Shaping a minibinder against a DUF7700 protein

The surface our binder covers is a patch of strands and loops, where aromatic side chains and glycines lie beside a group of charged residues. It belongs to a DUF7700 domain-containing protein from a Poribacteria bacterium, and the sequence shown may be one domain of that protein. All the structures and binding outcomes here come from computation, and none has been measured.

Target sequence: MAEITISAGGLEFRVEYRTFGGDRGPAVRVFGNVDGQDTQILRFDCFDHTPHYHYDPTGMDAYHFMDRAVTPDVVAYSLAQLRDNTKAMVKAAGYPDLASSVDGEAVANSIGDIRAAMEGAAAEAGAQ

Starting binder, 64 residues: RPRVPSRAEYERRVVELMRREGFSERQIAAFVAYIAESESGEFYAEDFDDPEFVREVRSFVAAR

The two are predicted to dock like this:
Amino acid sequence: MAEITISAGGLEFRVEYRTFGGDRGPAVRVFGNVDGQDTQILRFDCFDHTPHYHYDPTGMDAYHFMDRAVTPDVVAYSLAQLRDNTKAMVKAAGYPDLASSVDGEAVANSIGDIRAAMEGAAAEAGAQ
Amino acid sequence: RPRVPSRAEYERRVVELMRREGFSERQIAAFVAYIAESESGEFYAEDFDDPEFVREVRSFVAAR
Repeated sequence: MAEITISAGGLEFRVEYRTFGGDRGPAVRVFGNVDGQDTQILRFDCFDHTPHYHYDPTGMDAYHFMDRAVTPDVVAYSLAQLRDNTKAMVKAAGYPDLASSVDGEAVANSIGDIRAAMEGAAAEAGAQ
Repeated sequence: RPRVPSRAEYERRVVELMRREGFSERQIAAFVAYIAESESGEFYAEDFDDPEFVREVRSFVAAR
């Protein structure tokens, strides 16, 4: 399945379908320009078995589990976090200068496009 | 995308890779349990040539 990129708020949201150790699901990676380098800041892996997200996945890689017993719709949860908290998450991931330039309202306005891409990725992966 | 023929074969190759990469036996057991619990059965041979795969396995077992 091809990666879909949505640009918003000074960031790029790259949506794909991922597999990992027999787990699977739609994912969104958040990229920003850090000192001229295309840098992955966050990743939400909305996996069937062990859904989770990462702060700074190519650096310190802080790993956070999502619990389907509490949050059964992990795509909706992940999108709500991006809608409401992207600037704060970029700062928490260790990129405060990038965070200062994030336009949170622009991100919030693009959530529908990101959702459509994630839902499309899941459908194309053969959920027949 | 070539699949590995079975969960058991994928598990065996993962264990071999993790031993080569210096994971502890506890960490290997944790990831083997994850493979056993994953219902989709989508096990791809390309994982064994992807340096990102090893890095992500390391983060996963460190977090558990």

In the starting model, the binder's second and fourth helices surround target Phe20. Its second helix and the loop that follows lie against target Gly22 and its neighbours, while its fourth helix runs past target Arg18 and Arg43 toward Tyr63 and Phe65. Each trial mutates the incumbent, meaning the best binder so far, and is judged against it.

Trial 1. What happens if we make S38D in the second helix, S40Y in the following loop and E56I in the fourth helix? Prediction: the set is severely damaging. In the incumbent, binder Ser38 rests on target Gly22, Ser40 hydrogen-bonds to that glycine's backbone, and Glu56 forms salt bridges with target Arg18 and Arg43. Isoleucine cannot pair with arginine, and the other mutations bring charge and bulk to a close approach. Any of these could matter, but the variant has no reliable placement on the target, so we cannot inspect its contacts.

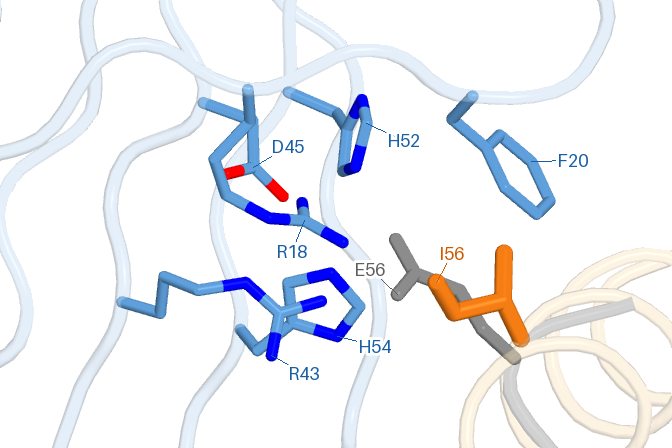
E56I overlaid on the earlier design's pose near target Arg18, Phe20 and Arg43, with the old side chain gray, the new one orange and target residues blue. In every panel, a dashed line is a polar contact in that particular model; the text follows the consensus of the predictions, so the two can differ.

Trial 2. How does the binder respond to Y34N in the second helix, with F53L and R55F in the fourth? Prediction: binding diminishes sharply. Binder Tyr34 lies against target Phe20, Asp23, His49 and Thr50 and hydrogen-bonds to Asp23. Binder Phe53 also meets target Phe20, whereas Arg55 only grazes target Pro57. Removing both rings plausibly leaves Phe20 poorly covered, although the model settles on no dependable pose and the mutations cannot be separated.

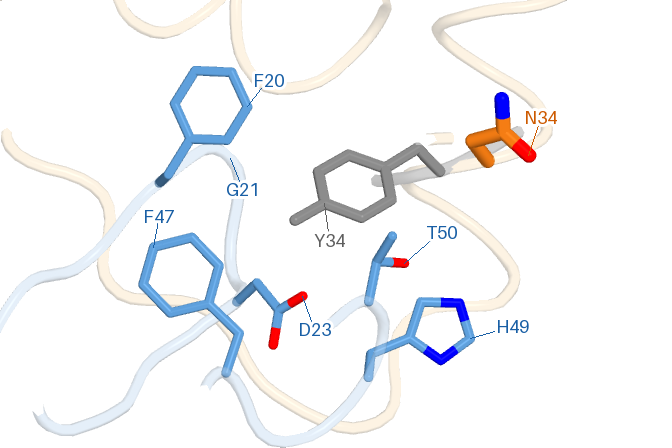
Y34N overlaid on the earlier design's pose, with target Phe20, Asp23, His49 and Thr50.

Trial 3. What does E56D do, shortening an acid in the fourth helix by one carbon? Prediction: it boosts binding. Binder Asp56 keeps the salt bridges to target Arg18 and Arg43 and the contact with Phe20, while its nearby like charge changes from target Asp45 to Asp61. Elsewhere, binder Tyr10 and Ser38 gain hydrogen bonds to the backbones of target Gly21 and Gly22, respectively, and binder Tyr34 reaches Gly21, though Ser40 leaves target Arg24. The shorter acid may let the whole binder seat more snugly. E56D joins the incumbent.

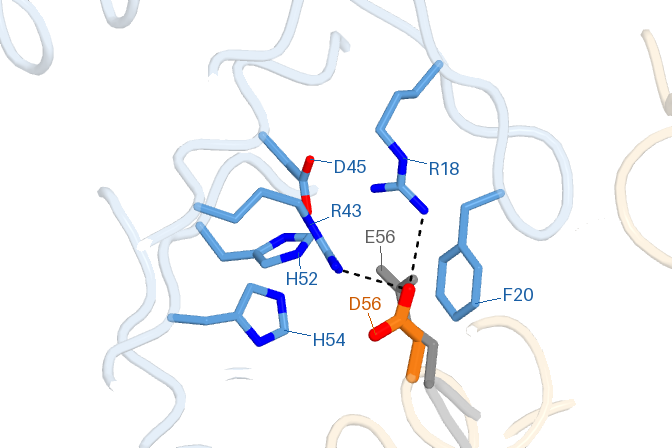
E56D beside target Arg18, Phe20, Arg43 and Asp45.

Trial 4. Now take D47H, in the third helix: what should we expect? Prediction: this mutation is strongly damaging. Binder Asp47 touches target Thr19 and hydrogen-bonds both to it and to the backbone of Gly21. Histidine is larger and usually uncharged, so it might disturb that arrangement, but without a trustworthy pose the cause stays uncertain.

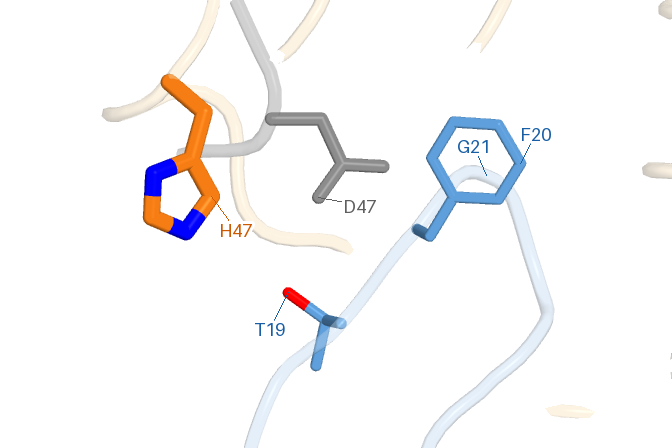
D47H with target Thr19, Phe20 and Gly21.

Trial 5. What follows from Y44D, which swaps a ring for an acid in the loop after the second helix? Prediction: it is tolerated, with binding essentially unchanged. Binder Tyr44 sits on target Thr19 and hydrogen-bonds to Arg24, whereas Asp44 only brushes Thr19. Binder Asp47 loses its hydrogen bonds and Tyr34 leaves target Gly21, but Ser40 regains target Arg24 and Glu42 bonds to target Tyr17. These exchanges appear to balance, and the incumbent stays.

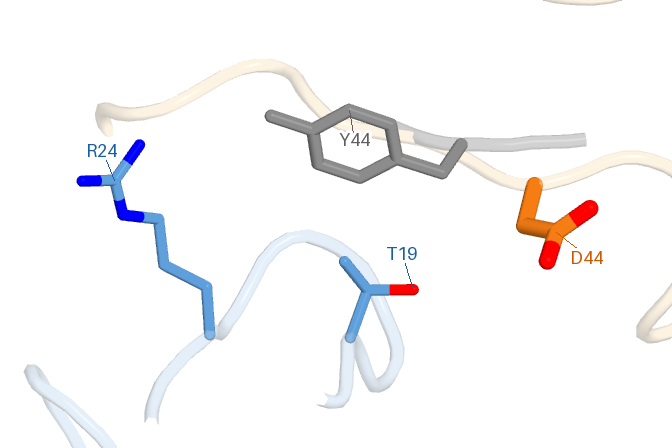
Y44D near target Thr19 and Arg24.

Trial 6. Where does the combination of Y34F, S40D and D47H take us? Prediction: to greatly diminished binding, with no convincing pose. Binder Tyr34 gives up the hydroxyl that bonds to target Asp23, and Ser40, only lightly in contact with target Gly22 and Arg24, becomes charged. D47H, at the contact with target Thr19, is already heavily damaging alone in this incumbent, so we learn little about its companions.

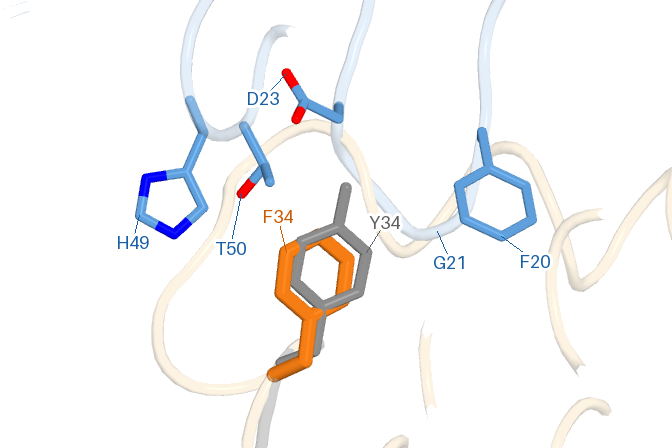
Y34F overlaid on the earlier design's pose, with target Phe20, Asp23 and His49.

Trial 7. What about Y34L and I35M in the second helix, together with E42D in the loop? Prediction: binding is much diminished. Binder Leu34 only skims target Phe20 and Thr50, giving up the tyrosine's contacts with Gly21, Asp23 and His49. Binder Met35 is as marginal at target Gly21 as isoleucine is, and Asp42 preserves the salt bridge to target Arg24. Binder Ser38 also loses its bond to target Gly22. The contacts point toward position 34, though this trial does not isolate it.

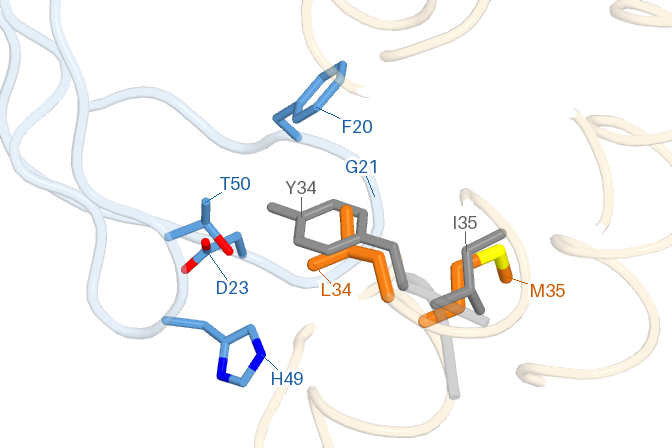
Y34L and I35M with target Phe20, Gly21, Asp23, His49 and Thr50.

Trial 8. And Y34F by itself? Prediction: it is damaging, though less so than the combinations that alter this position. Binder Phe34 still lies on target Phe20 and Gly21, but loses His49 and the hydrogen bond to Asp23. Binder Glu37 also loses its bond to target His49, and Ala63 leaves target Phe65. Since only a hydroxyl is removed, we can infer that this site rewards a ring for the nonpolar surface combined with a donor for the acid beside it.

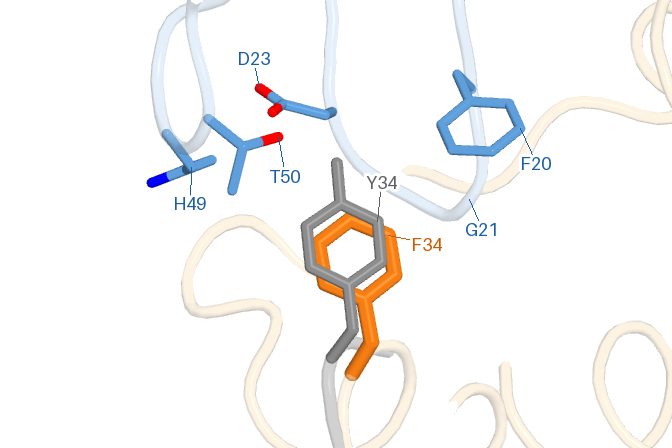
Y34F next to target Phe20, Gly21, Asp23 and His49.

Trial 9. Suppose we make E37D in the second helix, D50L in a loop and E52K in the fourth helix: what then? Prediction: the effect is highly damaging. In the incumbent, binder Glu37 hydrogen-bonds to target His49, Asp50 pairs with target Arg18, and Glu52 pairs with target Arg29 and Arg43 while bonding to Gln40. Removing one negative charge and reversing another beside these arginines is a likely cause, but no credible pose emerges to check it.

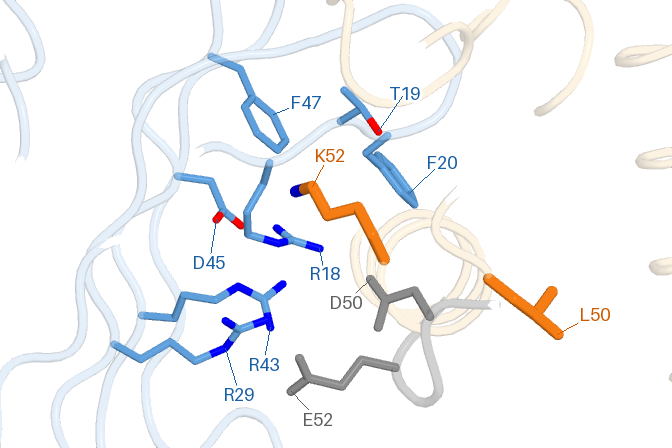
E52K and D50L overlaid on the earlier design's pose, near target Arg18, Arg29 and Arg43.

Trial 10. What comes of pairing P5L, near the binder's N-terminus, with D47H? Prediction: the pair is advantageous. Binder His47 hydrogen-bonds to target Thr19, including its backbone, and touches Phe20, giving up the aspartate's bond to Gly21. Binder Glu52 adds a salt bridge to target Arg18, while Tyr34 loses target Gly21 and His49, and Glu37 its bond to His49. The only difference from trial 4 is P5L, yet neither proline nor leucine there holds a steady contact with the target. The contacts do not explain this reversal; an effect on the binder's own shape is possible. Both mutations are carried forward.

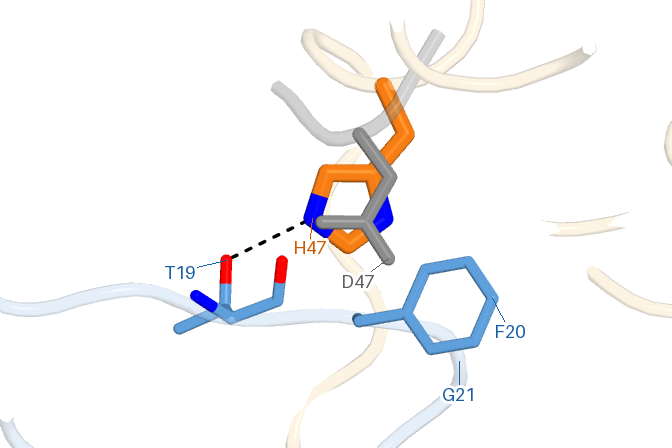
D47H alongside target Thr19, Phe20 and Gly21.

Trial 11. How do I35H and H47N fare together? Prediction: they diminish binding substantially. Binder His35 meets target Gly21 more fully than isoleucine does, but Asn47 loses the histidine's hold on target Thr19 and Phe20. Binder Glu52 also lets go of target Arg18, and new contacts from Tyr34 to target Gly21 and Glu42 to target Arg24 do not compensate. Asparagine may fit Thr19 poorly in this setting, although I35H could share the responsibility.

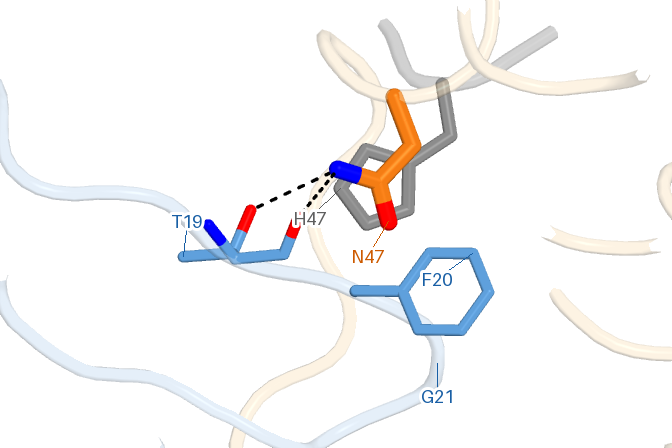
H47N with target Thr19, Phe20 and Gly21.

Trial 12. What is the effect of Y44I in the loop plus A63G near the end of the fourth helix? Prediction: it is damaging. Binder Ile44 keeps the contact with target Thr19, but Gly63 loses the alanine's contact with target Tyr63, and binding is predicted to fall even as binder Tyr34 and Glu37 regain target His49. Glycine lacks a methyl group and tends to loosen helices. Since position 44 accepts aspartate in trial 5, A63G is the likelier cause, though it is untested alone.

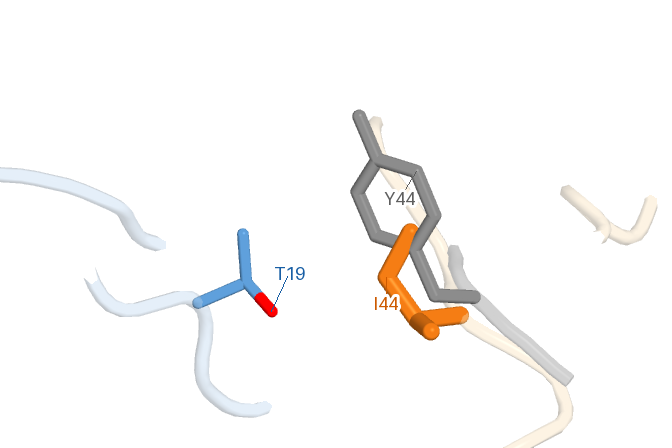
Y44I beside target Thr19.

Trial 13. Consider I35S in the second helix, G41H in the loop and R55K in the fourth helix: which way does binding go? Prediction: it diminishes steeply, and the binder finds no reliable position. Binder Ile35 and Gly41 only graze target Gly21 and Gly22, respectively, and Arg55 rests on target Thr58. Such modest contacts do not account for the result. Isoleucine may support the binder's fold, or glycine may permit a turn that histidine resists.

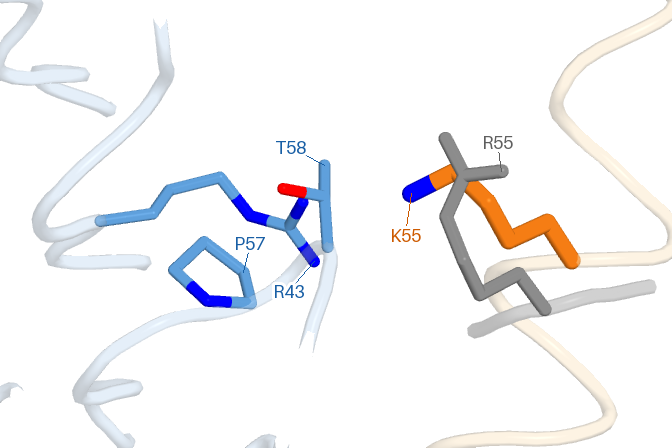
R55K near target Arg43, Pro57 and Thr58.

Trial 14. What do S38N, E39S and Y44D accomplish at the end of the second helix and in its loop? Prediction: together they boost binding. Where binder Ser38 touches only target Gly22, Asn38 also reaches Asp23 and His49 and hydrogen-bonds to the Gly21 backbone. Binder position 39 has no lasting target contact before or after, and Asp44 loosens the contact with target Thr19. Binder Phe31 gains target Gly21 and Ala63 gains Phe65, while His47 leaves target Phe20 and Asp56 again nears target Asp61. An amide suits the exposed backbone of a glycine loop, making S38N an attractive but unproven explanation. All three enter the incumbent.

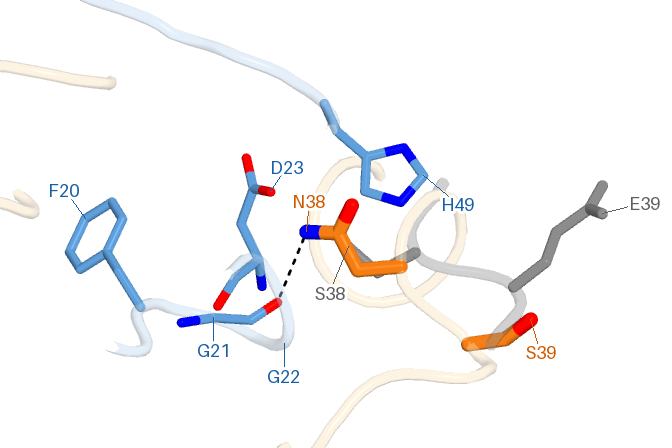
S38N and E39S with target Gly21, Gly22, Asp23 and His49.

Trial 15. What does E52D do, shortening another acid in the fourth helix? Prediction: the mutation is damaging. Binder Glu52 forms salt bridges with target Arg18, Arg29 and Arg43, whereas Asp52 maintains no target contact. Binder His47 regains target Phe20, Arg55 regains Thr58, and Asp56 moves away from target Asp61, but these changes do not make up the loss. The charge is the same, so reach is probably the issue: the substitution favored at position 56 falls short here.

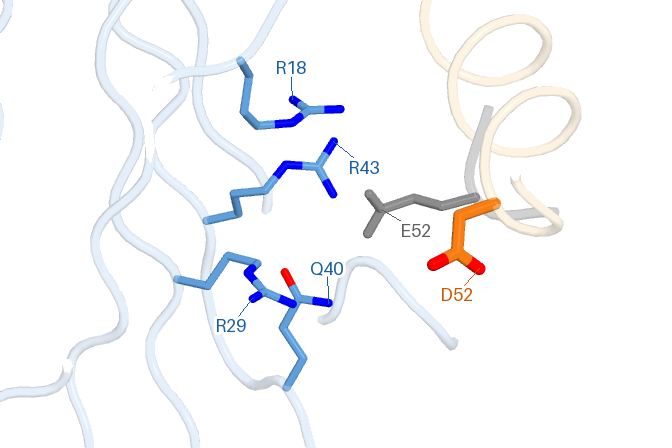
E52D with target Arg18, Arg29, Gln40 and Arg43.

Trial 16. How does the design take F31L in the second helix, F43L in the loop and A63P in the fourth helix? Prediction: binding diminishes. Binder Leu31 keeps target Phe20 but loses Gly21, Leu43 keeps target Gly21 but loses Gly22, and Pro63 loses target Tyr63 and Phe65. Binder Asn38 also drops its bond to target Gly21 and Phe60 leaves target Thr50, although Arg55 and Arg64 pick up target Thr58 and Tyr63. Flat rings probably cover glycines better than leucine does, and proline can disrupt a helix, but we cannot apportion the loss.

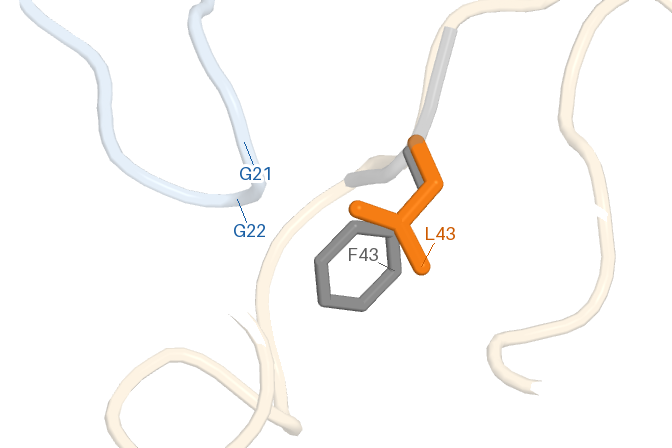
F43L against target Gly21 and Gly22.

The overall best is the design from trial 14, carrying P5L, S38N, E39S, Y44D, D47H and E56D. It is predicted to bind far better than the starting binder, and its modelled interface is a confident one.

Final binder: RPRVLSRAEYERRVVELMRREGFSERQIAAFVAYIAENSSGEFDAEHFDDPEFVRDVRSFVAAR

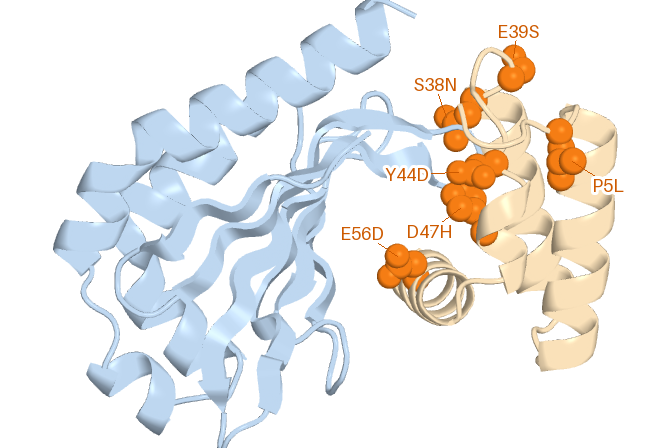
The whole final complex, with the target pale blue, the binder pale orange and the side chains that differ from the start shown as orange spheres.

So what does this target want? The predictions favor a nonpolar enclosure for target Phe20, supplied by binder Phe31, Tyr34, Phe53, Val57 and Phe60, with the Tyr34 hydroxyl bonding to target Asp23. Along target Gly21 and Gly22, the favored design offers the rings of Tyr10 and Phe43 and the amide of Asn38. The target's arginines call for acids of the appropriate length, glutamate at binder position 52 and aspartate at 56. Binder His47 engages target Thr19, but is favored only alongside Leu5, and binder Ala63 fits against target Tyr63 and Phe65. Position 44 appears permissive.

The predictions argue against removing the hydroxyl at binder position 34 or shortening Glu52. With less certainty, because the mutations come in groups, they also disfavor shrinking the interface rings around target Phe20 and the glycines, placing neutral or positive side chains opposite the arginines, and putting glycine or proline at binder position 63.